# Substitutions in a minibinder against a FAS1-like dehydratase domain

The target is a FAS1-like dehydratase domain-containing protein from Betaproteobacteria.

Target sequence: MALDRSRIGYCLPAFTVTVEPAALAAFAEAIGDPDPACREIAPPTFMKVLEGQDNSSRRIMEALGADLKRILHAEQQFEYVAPIRAGMKVSVARCVADIYDRREGQLEFALIETTFADEEAGVLGRSRQLVLVRNPPRSDEA

Starting binder sequence: QELRFPGEDAVARVLDVRPGEVDGDPATIVTVELDSPDMPEPARVTLIIVVKGNRARIRFEYDSPFISPSAQEILNFHLTDKRLRSITRRLAR

This is the structural model for those sequences.
């Protein structure tokens, strides 16, 4: 199943997530980080929690025409501009930056960019997620 | 060493951690075995992690076409976060 290349440039409506101290504490426990600073400063991968809010991962994959059961993470990039702090109201803007294939469509890729911002601090960081869909052979086992 | 994410049926076992290099930048190369009830067999994943300044890049290389979502979550959170902590510590100062 081919990803919908017409979706290059598509952006979800931005949404806002408040960084709750309890959410930071729960995340720190889940990743095994006992540092009490995690109650105030988001650990580096907390961006993944924020970007997934508002059912946004499902919504963007559905817009691509992606088979959710065949999605893999091929690459993840992070850019850290300013700390994400407890109490911040973080705007999350997610866009499809690129769609391409390799091996004659057997490997399809979508690049999704997420920008995290606060009204007062400006841009806090960026996430670039490269998603891979593998399309198995259907007619023969070449 | 086995890793679990609370509430997940998936297990990650770190097989190897070694230094490497990507385009002249130091990298950490982590080889992991992932297993989950949703998978027909365990999968091997290699993480190539490059930290440079306040940027991080993690490439995932899989030996299986299918890995369960819960197994990928362990990769996204447990194995990656620890390697990146110096960046956010520097920004908070």
């Amino acid at each position: 199943m081919a990803l919908d290349r017409s979706r290059i440039g598509y952006c979800l409506p931005a949404f806002t997530v408040t960084v709750e101290p309890a959410a930071l504490a729960a995340f720190a426990e889940a990743i095994g980080d006992p540092d009490p600073a995690c109650r105030e400063i988001a650990p580096p991968t907390f961006m993944k929690v924020l970007e997934g809010q508002d059912n946004s991962s499902r919504r963007i994959m559905e817009a691509l025409g992606a088979d959710l059961k065949r999605i893999l993470h091929a690459e993840q990039q992070f850019e850290y501009v300013a700390p994400i702090r407890a109490g911040m109201k973080v705007s999350v803007a997610r866009c499809v930056a690129d769609i391409y294939d390799r091996r004659e469509g057997q490997l399809e890729f979508a690049l999704i960019e997420t920008t995290f911002a606060d009204e007062e601090a400006g841009v806090l960081g960026r996430s670039r997620q490269l998603v891979l869909v593998r399309n198995p052979p259907r007619s023969d086992e070449a | 060493q086995e890793l679990r994410f609370p509430g997940e049926d998936a297990v990650a076992r770190v097989l190897d951690v070694r230094p490497g290099e990507v385009d002249g930048d130091p990298a950490t190369i982590v080889t992991v075995e992932l297993d989950s009830p949703d998978m027909p067999e365990p999968a091997r994943v290699t993480l190539i992690i490059v930290v440079k300044g306040n940027r991080a890049r993690i490439r995932f290389e899989y030996d299986s076409p299918f890995i369960s979502p819960s197994a990928q979550e362990i990769l996204n959170f447990h194995l990656t976060d620890k390697r990146l902590r110096s960046i956010t510590r520097r920004l908070a100062r």

Nothing here was tested experimentally: all structures and effects on binding are model predictions.

## Trial 1: S64P

Following S64P, the complex is predicted to be as stable as with the starting design. The binder's loop loses its backbone hydrogen bond to target R134, while neighboring P65 comes to rest against that arginine. The bond appears dispensable, and the starting design remains the current lead.

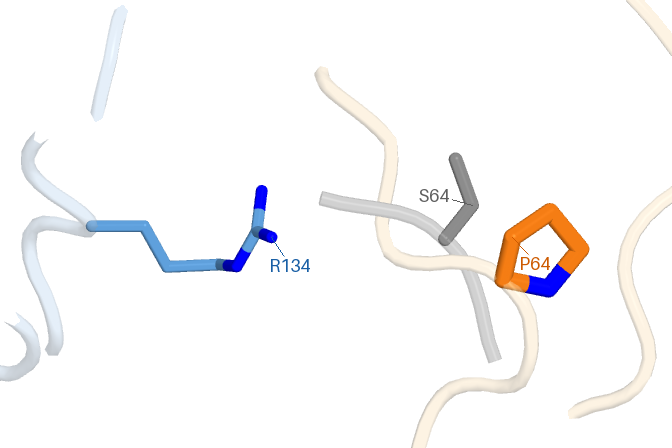
S64P near target R134, with the old side chain in gray, the new one in orange and the target in blue. These views use one predicted model apiece and draw its polar contacts as dashes; a bond that most other predictions lack is treated as absent in the text.

## Trial 2: N54G/Y62L/R85V

The N54G/Y62L/R85V variant is modeled to impair binding severely and is discarded. On the binder, G54 retains only the backbone pairing with target Y80. L62 loses the tyrosine's contacts with target L72 and H73, including a hydrogen bond, and V85 cannot form the salt bridge to target D33. These simultaneous losses cannot be weighed separately.

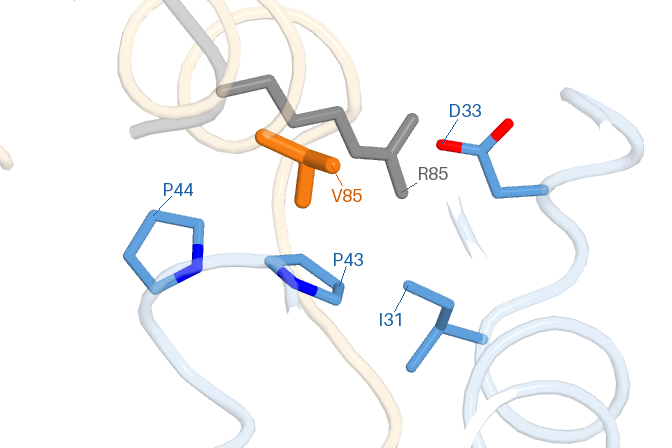
R85V with target I31, D33, P43 and P44.

## Trial 3: F5W/F77L/A92T

Our calculations indicate that F5W/F77L/A92T is neutral toward complex formation. The binder's larger W5 reaches beyond target A30 to F27 and I31. L77 keeps target F27 and K48, loses V49 and gains a backbone hydrogen bond to T45, while T92 still meets target I41. The redistribution brings no net gain and is not adopted.

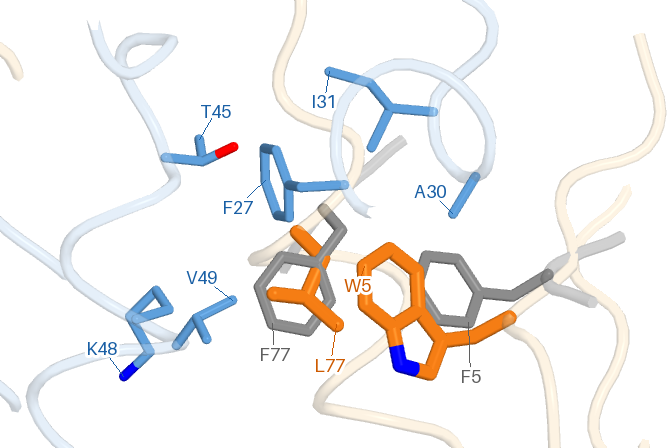
F77L and F5W with target F27, A30, I31, T45, K48 and V49.

## Trial 4: L91M

With L91M, the binder is expected to bind as before. Near the end of the binder's helix, methionine preserves the contacts with target Y80, V81 and A82 and extends to P83. Either nonpolar side chain seems adequate here, and leucine is retained.

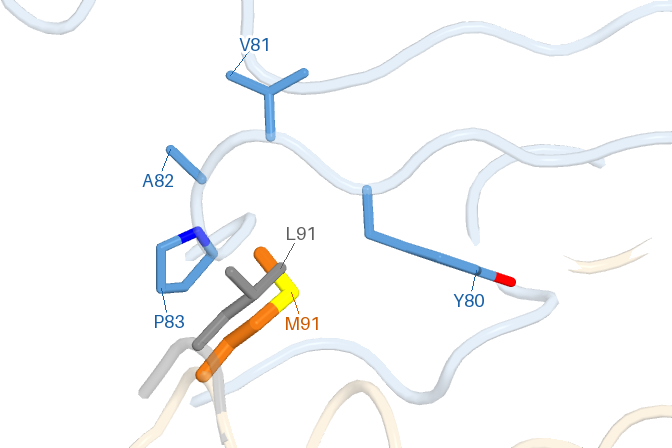
L91M with target Y80, V81, A82 and P83.

## Trial 5: F5W/F66Y/T80S

F5W/F66Y/T80S may leave the binder as potent as the current lead. Binder W5 adds contact with target F27, and Y66 finds no steady partner. S80, lacking threonine's methyl group, no longer reaches target T45. Tryptophan again enlarges the contact without a predicted benefit, and the set is dropped.

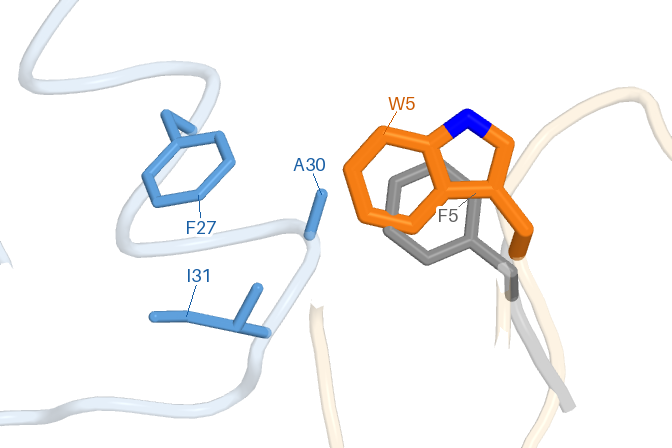
F5W with target F27, A30 and I31.

## Trial 6: A56L/F77M/L91A

Carrying A56L/F77M/L91A, the modeled complex appears less stable than that of the current lead. L56 in the binder's strand leans on target F78, but nearby I58 loses contact with that ring. M77 only grazes the target, and A91 keeps target Y80 while losing V81 and A82. Any of these changes could contribute, and none is kept.

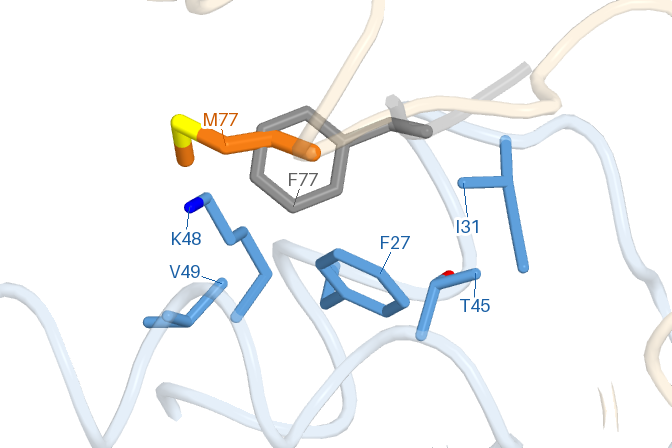
F77M with target F27, I31, T45, K48 and V49.

## Trial 7: N54R/F66N/F77T

Following N54R/F66N/F77T, predicted stability is unchanged. Binder R54 stays paired with target Y80 and hydrogen-bonds to the V81 backbone, while N66 has no lasting contact. T77 sits against target F27, T45 and K48, suggesting that this helix position does not require an aromatic ring. The current lead stands.

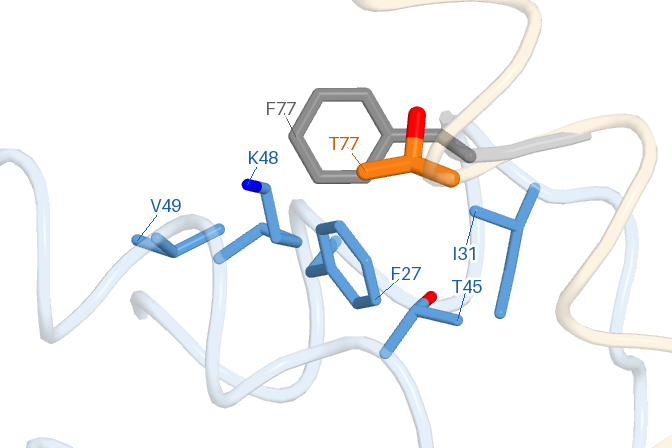
F77T with target F27, I31, T45, K48 and V49.

## Trial 8: N76I

Modeled on its own, N76I appears to enhance binding. In the binder's helix, asparagine hydrogen-bonds to target H73, whereas isoleucine lies against both H73 and K48. Binder F77 also gains contact with target T45. Covering the histidine ring and the lysine's hydrocarbon stem may be worth more than a polar bond that competes with water. This variant becomes the current lead.

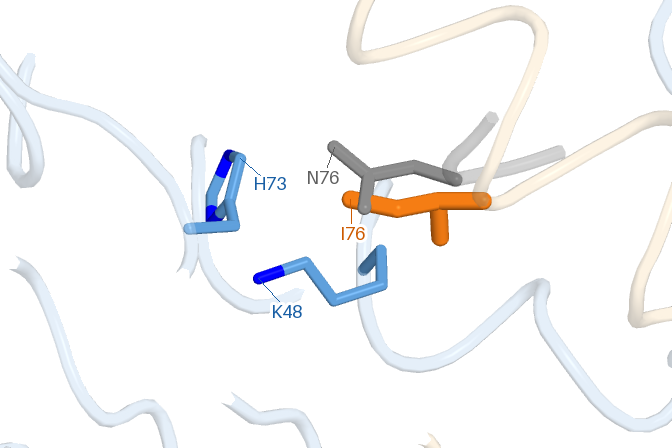
N76I with target K48 and H73.

## Trial 9: P65L

Our calculations indicate that P65L neither favors nor disfavors complex formation. Proline in this binder loop only brushes target L72 and R134; leucine engages both and forms a backbone hydrogen bond to R134. Binder I67 loses target L72, however, which may offset the gain. Proline stays.

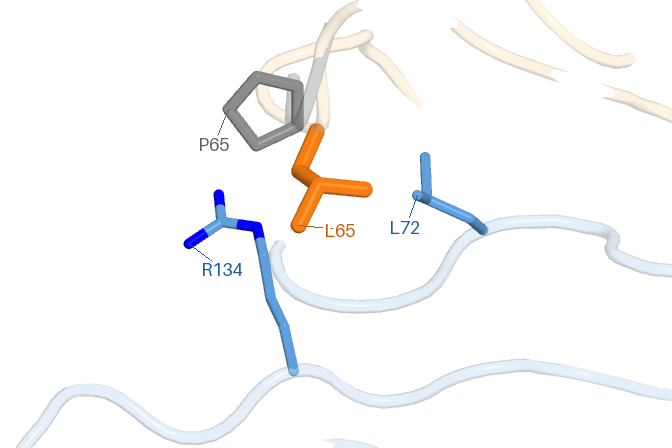
P65L with target L72 and R134.

## Trial 10: R85E

With R85E, the binder is predicted to bind as readily as the current lead. Reversing the charge replaces the salt bridge to target D33 with one to target R39, although the glutamate remains near the negative D33. Contact with target P44 persists. With partners of both signs nearby, this helix position seems to accept either charge. Arginine is retained.

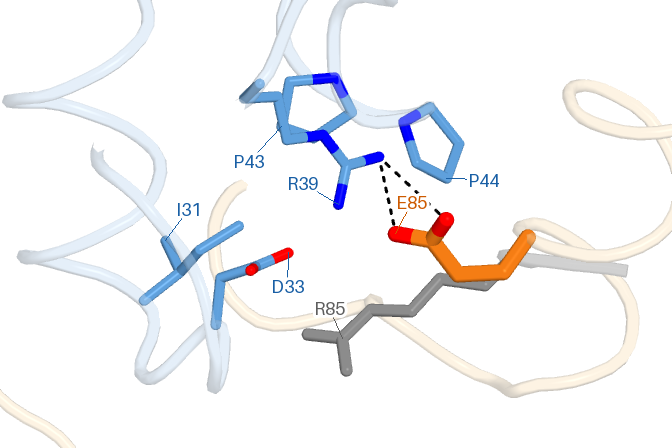
R85E with target I31, D33, R39, P43 and P44.

## Trial 11: F60W/D81R/L84I

F60W/D81R/L84I may render the binder less potent than the current lead. Binder W60 adds contact with target Q76, and I84 exchanges target F78 for Y80. R81 loses everything the aspartate provides: contact with target I31, P44 and T45, and hydrogen bonds to the T45 backbone and side chain. That loss is a plausible but untested cause, and the set is rejected.

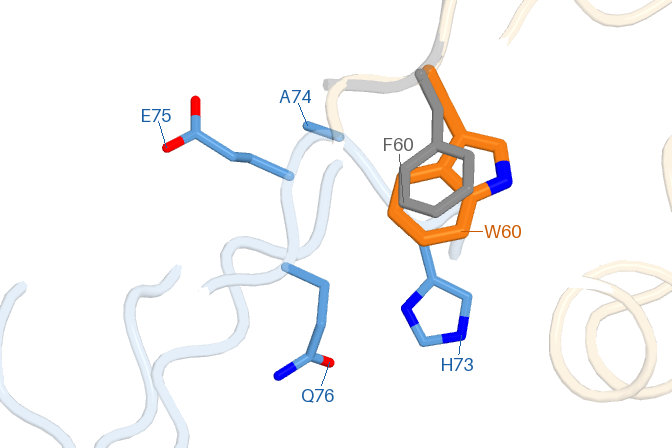
F60W with target H73, A74, E75 and Q76.

## Trial 12: I67D/Q72L/L84F

Carrying I67D/Q72L/L84F, the computed complex appears less stable. Binder D67 loses the nonpolar contact with target L72, and the leucine replacing binder Q72 cannot hydrogen-bond to the backbone of target I71 and H73. F84 reaches more of the target, adding T45 and Y80, but binder D81 loses its bond to the T45 backbone. The ring may crowd its helical neighbor, although its effect is not isolated. The current lead is unchanged.

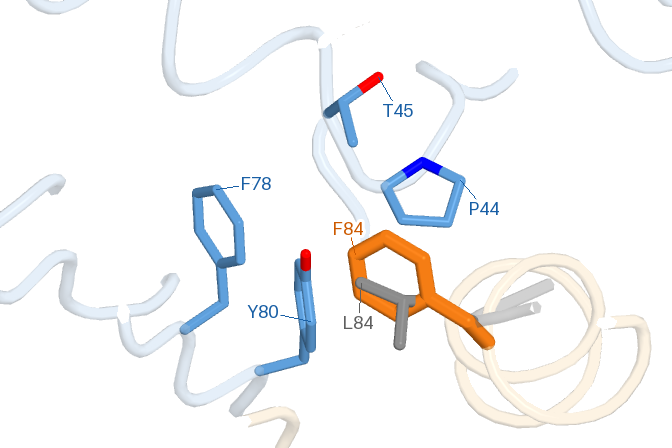
L84F with target P44, T45, F78 and Y80.

## Trial 13: S64L

Following S64L, the complex is expected to be equally stable. In the current lead this loop serine has only fleeting contact with the target; with leucine, the backbone hydrogen-bonds to target R134. As in trial 1, that bond seems to matter little, and serine stays.

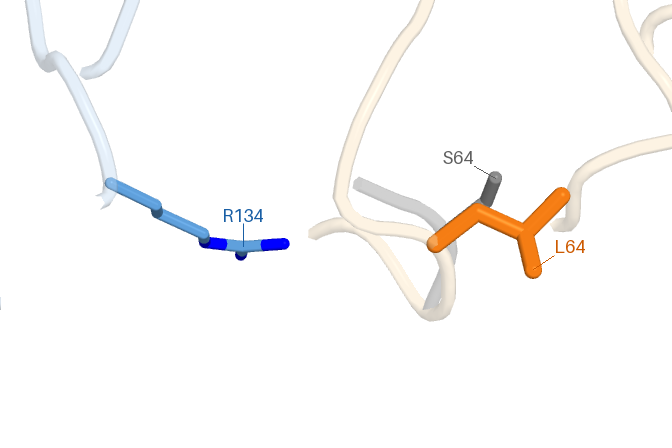
S64L with target R134.

## Trial 14: Q72L/R85K/I87L

In the model, Q72L/R85K/I87L appears to leave binding unaffected. Binder K85 preserves the salt bridge to target D33, and L87 still touches target Y80. Position 72 of the binder again loses its hydrogen bonds, so that loss alone probably does not explain trial 12. The set is not carried forward.

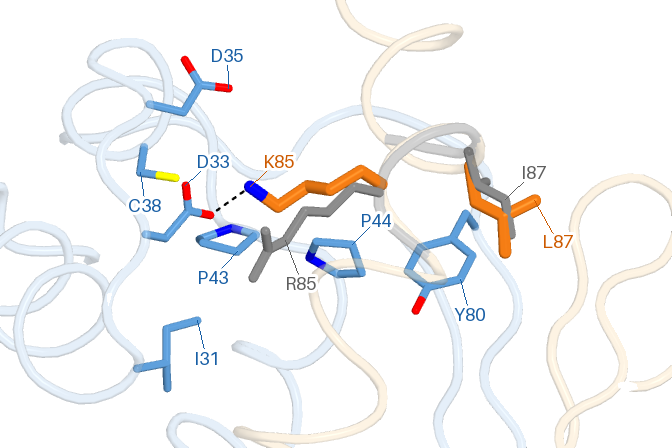
R85K and I87L with target I31, D33, D35, C38, P43, P44 and Y80.

## Trial 15: A56K

Our calculations indicate that A56K disfavors complex formation. The binder's strand keeps its backbone pairing with target F78, but lysine adds no side-chain contact. Binder I58 loses target F78, as it does alongside A56L in trial 6, and binder D81 loses target P44. A larger residue here may disturb how strand and helix seat together, so alanine is kept.

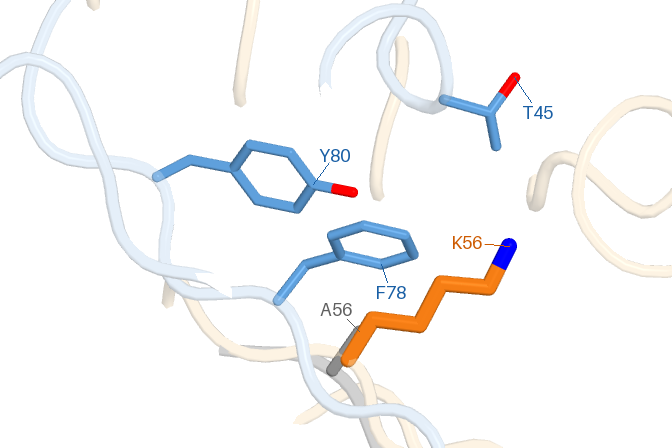
A56K with target T45, F78 and Y80.

## Trial 16: I76F

With I76F, the binder is predicted to bind as before. The ring keeps target K48 and trades H73 for T45, Q76 and F78. The position evidently accommodates a larger hydrophobic group, but the wider contact yields no computed advantage. Isoleucine remains.

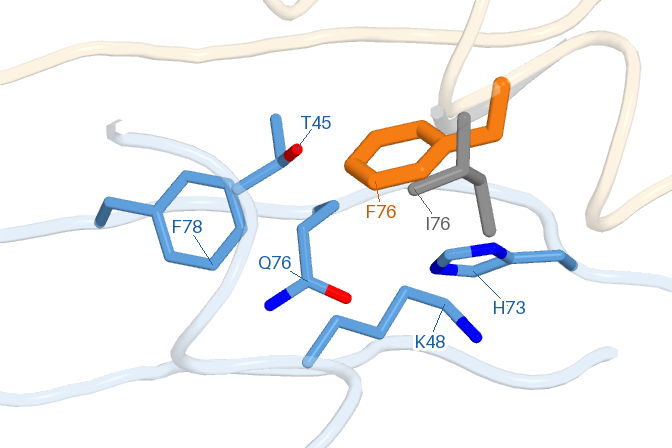
I76F with target T45, K48, H73, Q76 and F78.

## Trial 17: F5L/F60M/F77T

F5L/F60M/F77T may render the binder more potent than the current lead. Binder L5 gives up an already marginal contact. M60 keeps the backbone pairing with target A74 and contact with H73 but releases E75, while T77 keeps target F27, T45 and K48 and releases V49.

Elsewhere, binder A56 meets target F78, binder E73 hydrogen-bonds to target H73, and binder H78 settles against target A30. Removing bulky rings may allow a closer fit, but no single substitution can be credited. The variant becomes the current lead.

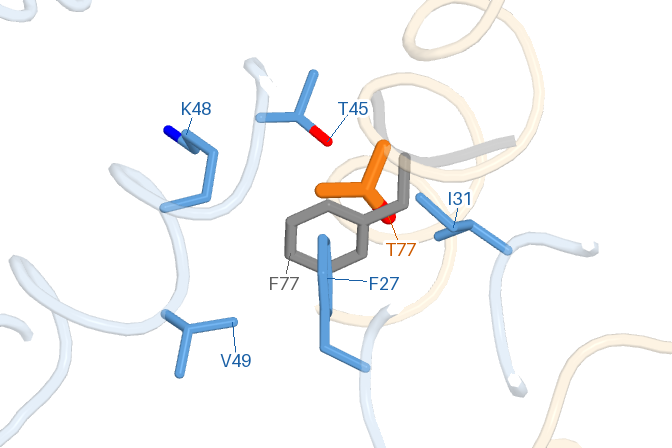
F77T with target F27, I31, T45, K48 and V49.

## Trial 18: N54Q/K82H/L91A

Carrying N54Q/K82H/L91A, the modeled complex appears as stable as that of the current lead. Binder Q54 adds a hydrogen bond to the target Y80 backbone, and H82, like lysine, makes no steady contact. A91 loses target V81 but keeps Y80 and A82, suggesting that a long side chain is optional there. The set is not adopted.

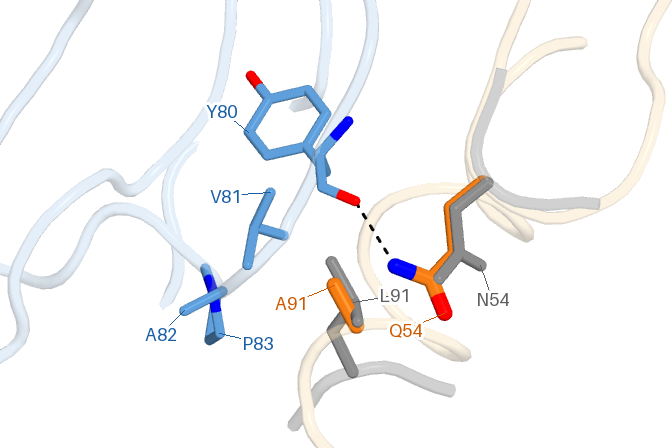
L91A and N54Q with target Y80, V81, A82 and P83.

## Trial 19: M60F/I76E/H78A

Following M60F/I76E/H78A, the complex is predicted to be less stable. Binder F60 adds contact with target E75 and Q76, while A78 loses the hydrogen bond to the target A30 backbone. E76 forms a salt bridge with target K48 and hydrogen bonds to H73 and Q129, but binder E73 loses its own bridge to K48. The glutamates may compete, and burying a charge is costly, though the other substitutions could also be responsible. None is kept.

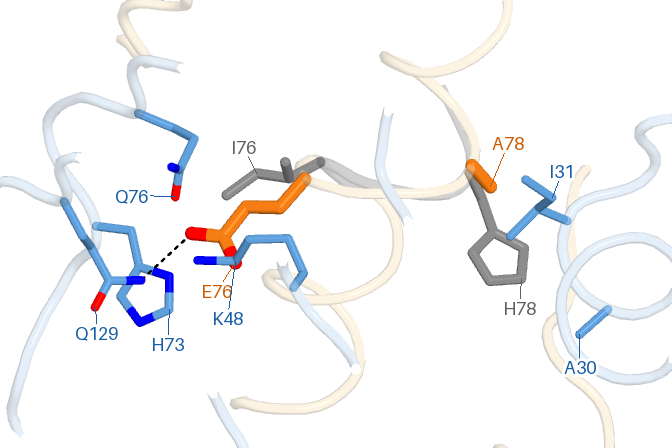
I76E and H78A with target A30, I31, K48, H73, Q76 and Q129.

## Final design and target preferences

The best design comes from trial 17. It carries F5L/F60M/N76I/F77T and is predicted to bind far better than the starting design.

Final binder sequence: QELRLPGEDAVARVLDVRPGEVDGDPATIVTVELDSPDMPEPARVTLIIVVKGNRARIRMEYDSPFISPSAQEILITHLTDKRLRSITRRLAR

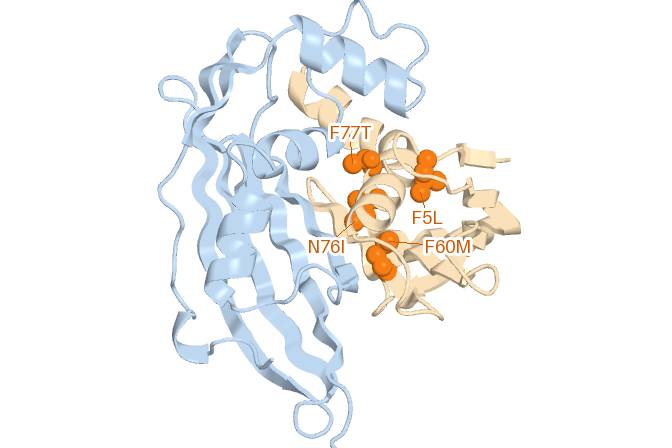
The final complex, with the target in pale blue, the binder in pale orange and side chains that differ from the start as orange spheres.

The predictions favor a binder that extends the target's sheet, pairing the backbone at positions 54, 56, 58 and 60 with target Y80, F78, Q76 and A74. Binder R55 and R57 complement target E79 and E75, and Y62 covers target L72 and H73. Position 56 appears best kept small, and methionine suits position 60 in the final combination.

Along the binder's helix, the clearest preference is for a hydrophobic residue at 76, either isoleucine or phenylalanine. Threonine suffices at 77. The best model also has H78 hydrogen-bonding to target A30, D81 anchored on target T45, and L84, I87, T88 and L91 covering the surface around target P44, F78 and Y80. Position 85 tolerates either charge, and the tested changes at loop positions 64 to 66 offer no predicted gain.

The predictions argue most directly against lysine at 56. Replacing Y62, H78 or D81, or placing a charge at 76, also warrants caution, although those changes appear only in combination. Extra bulk or additional contacts alone do not reliably improve predicted binding.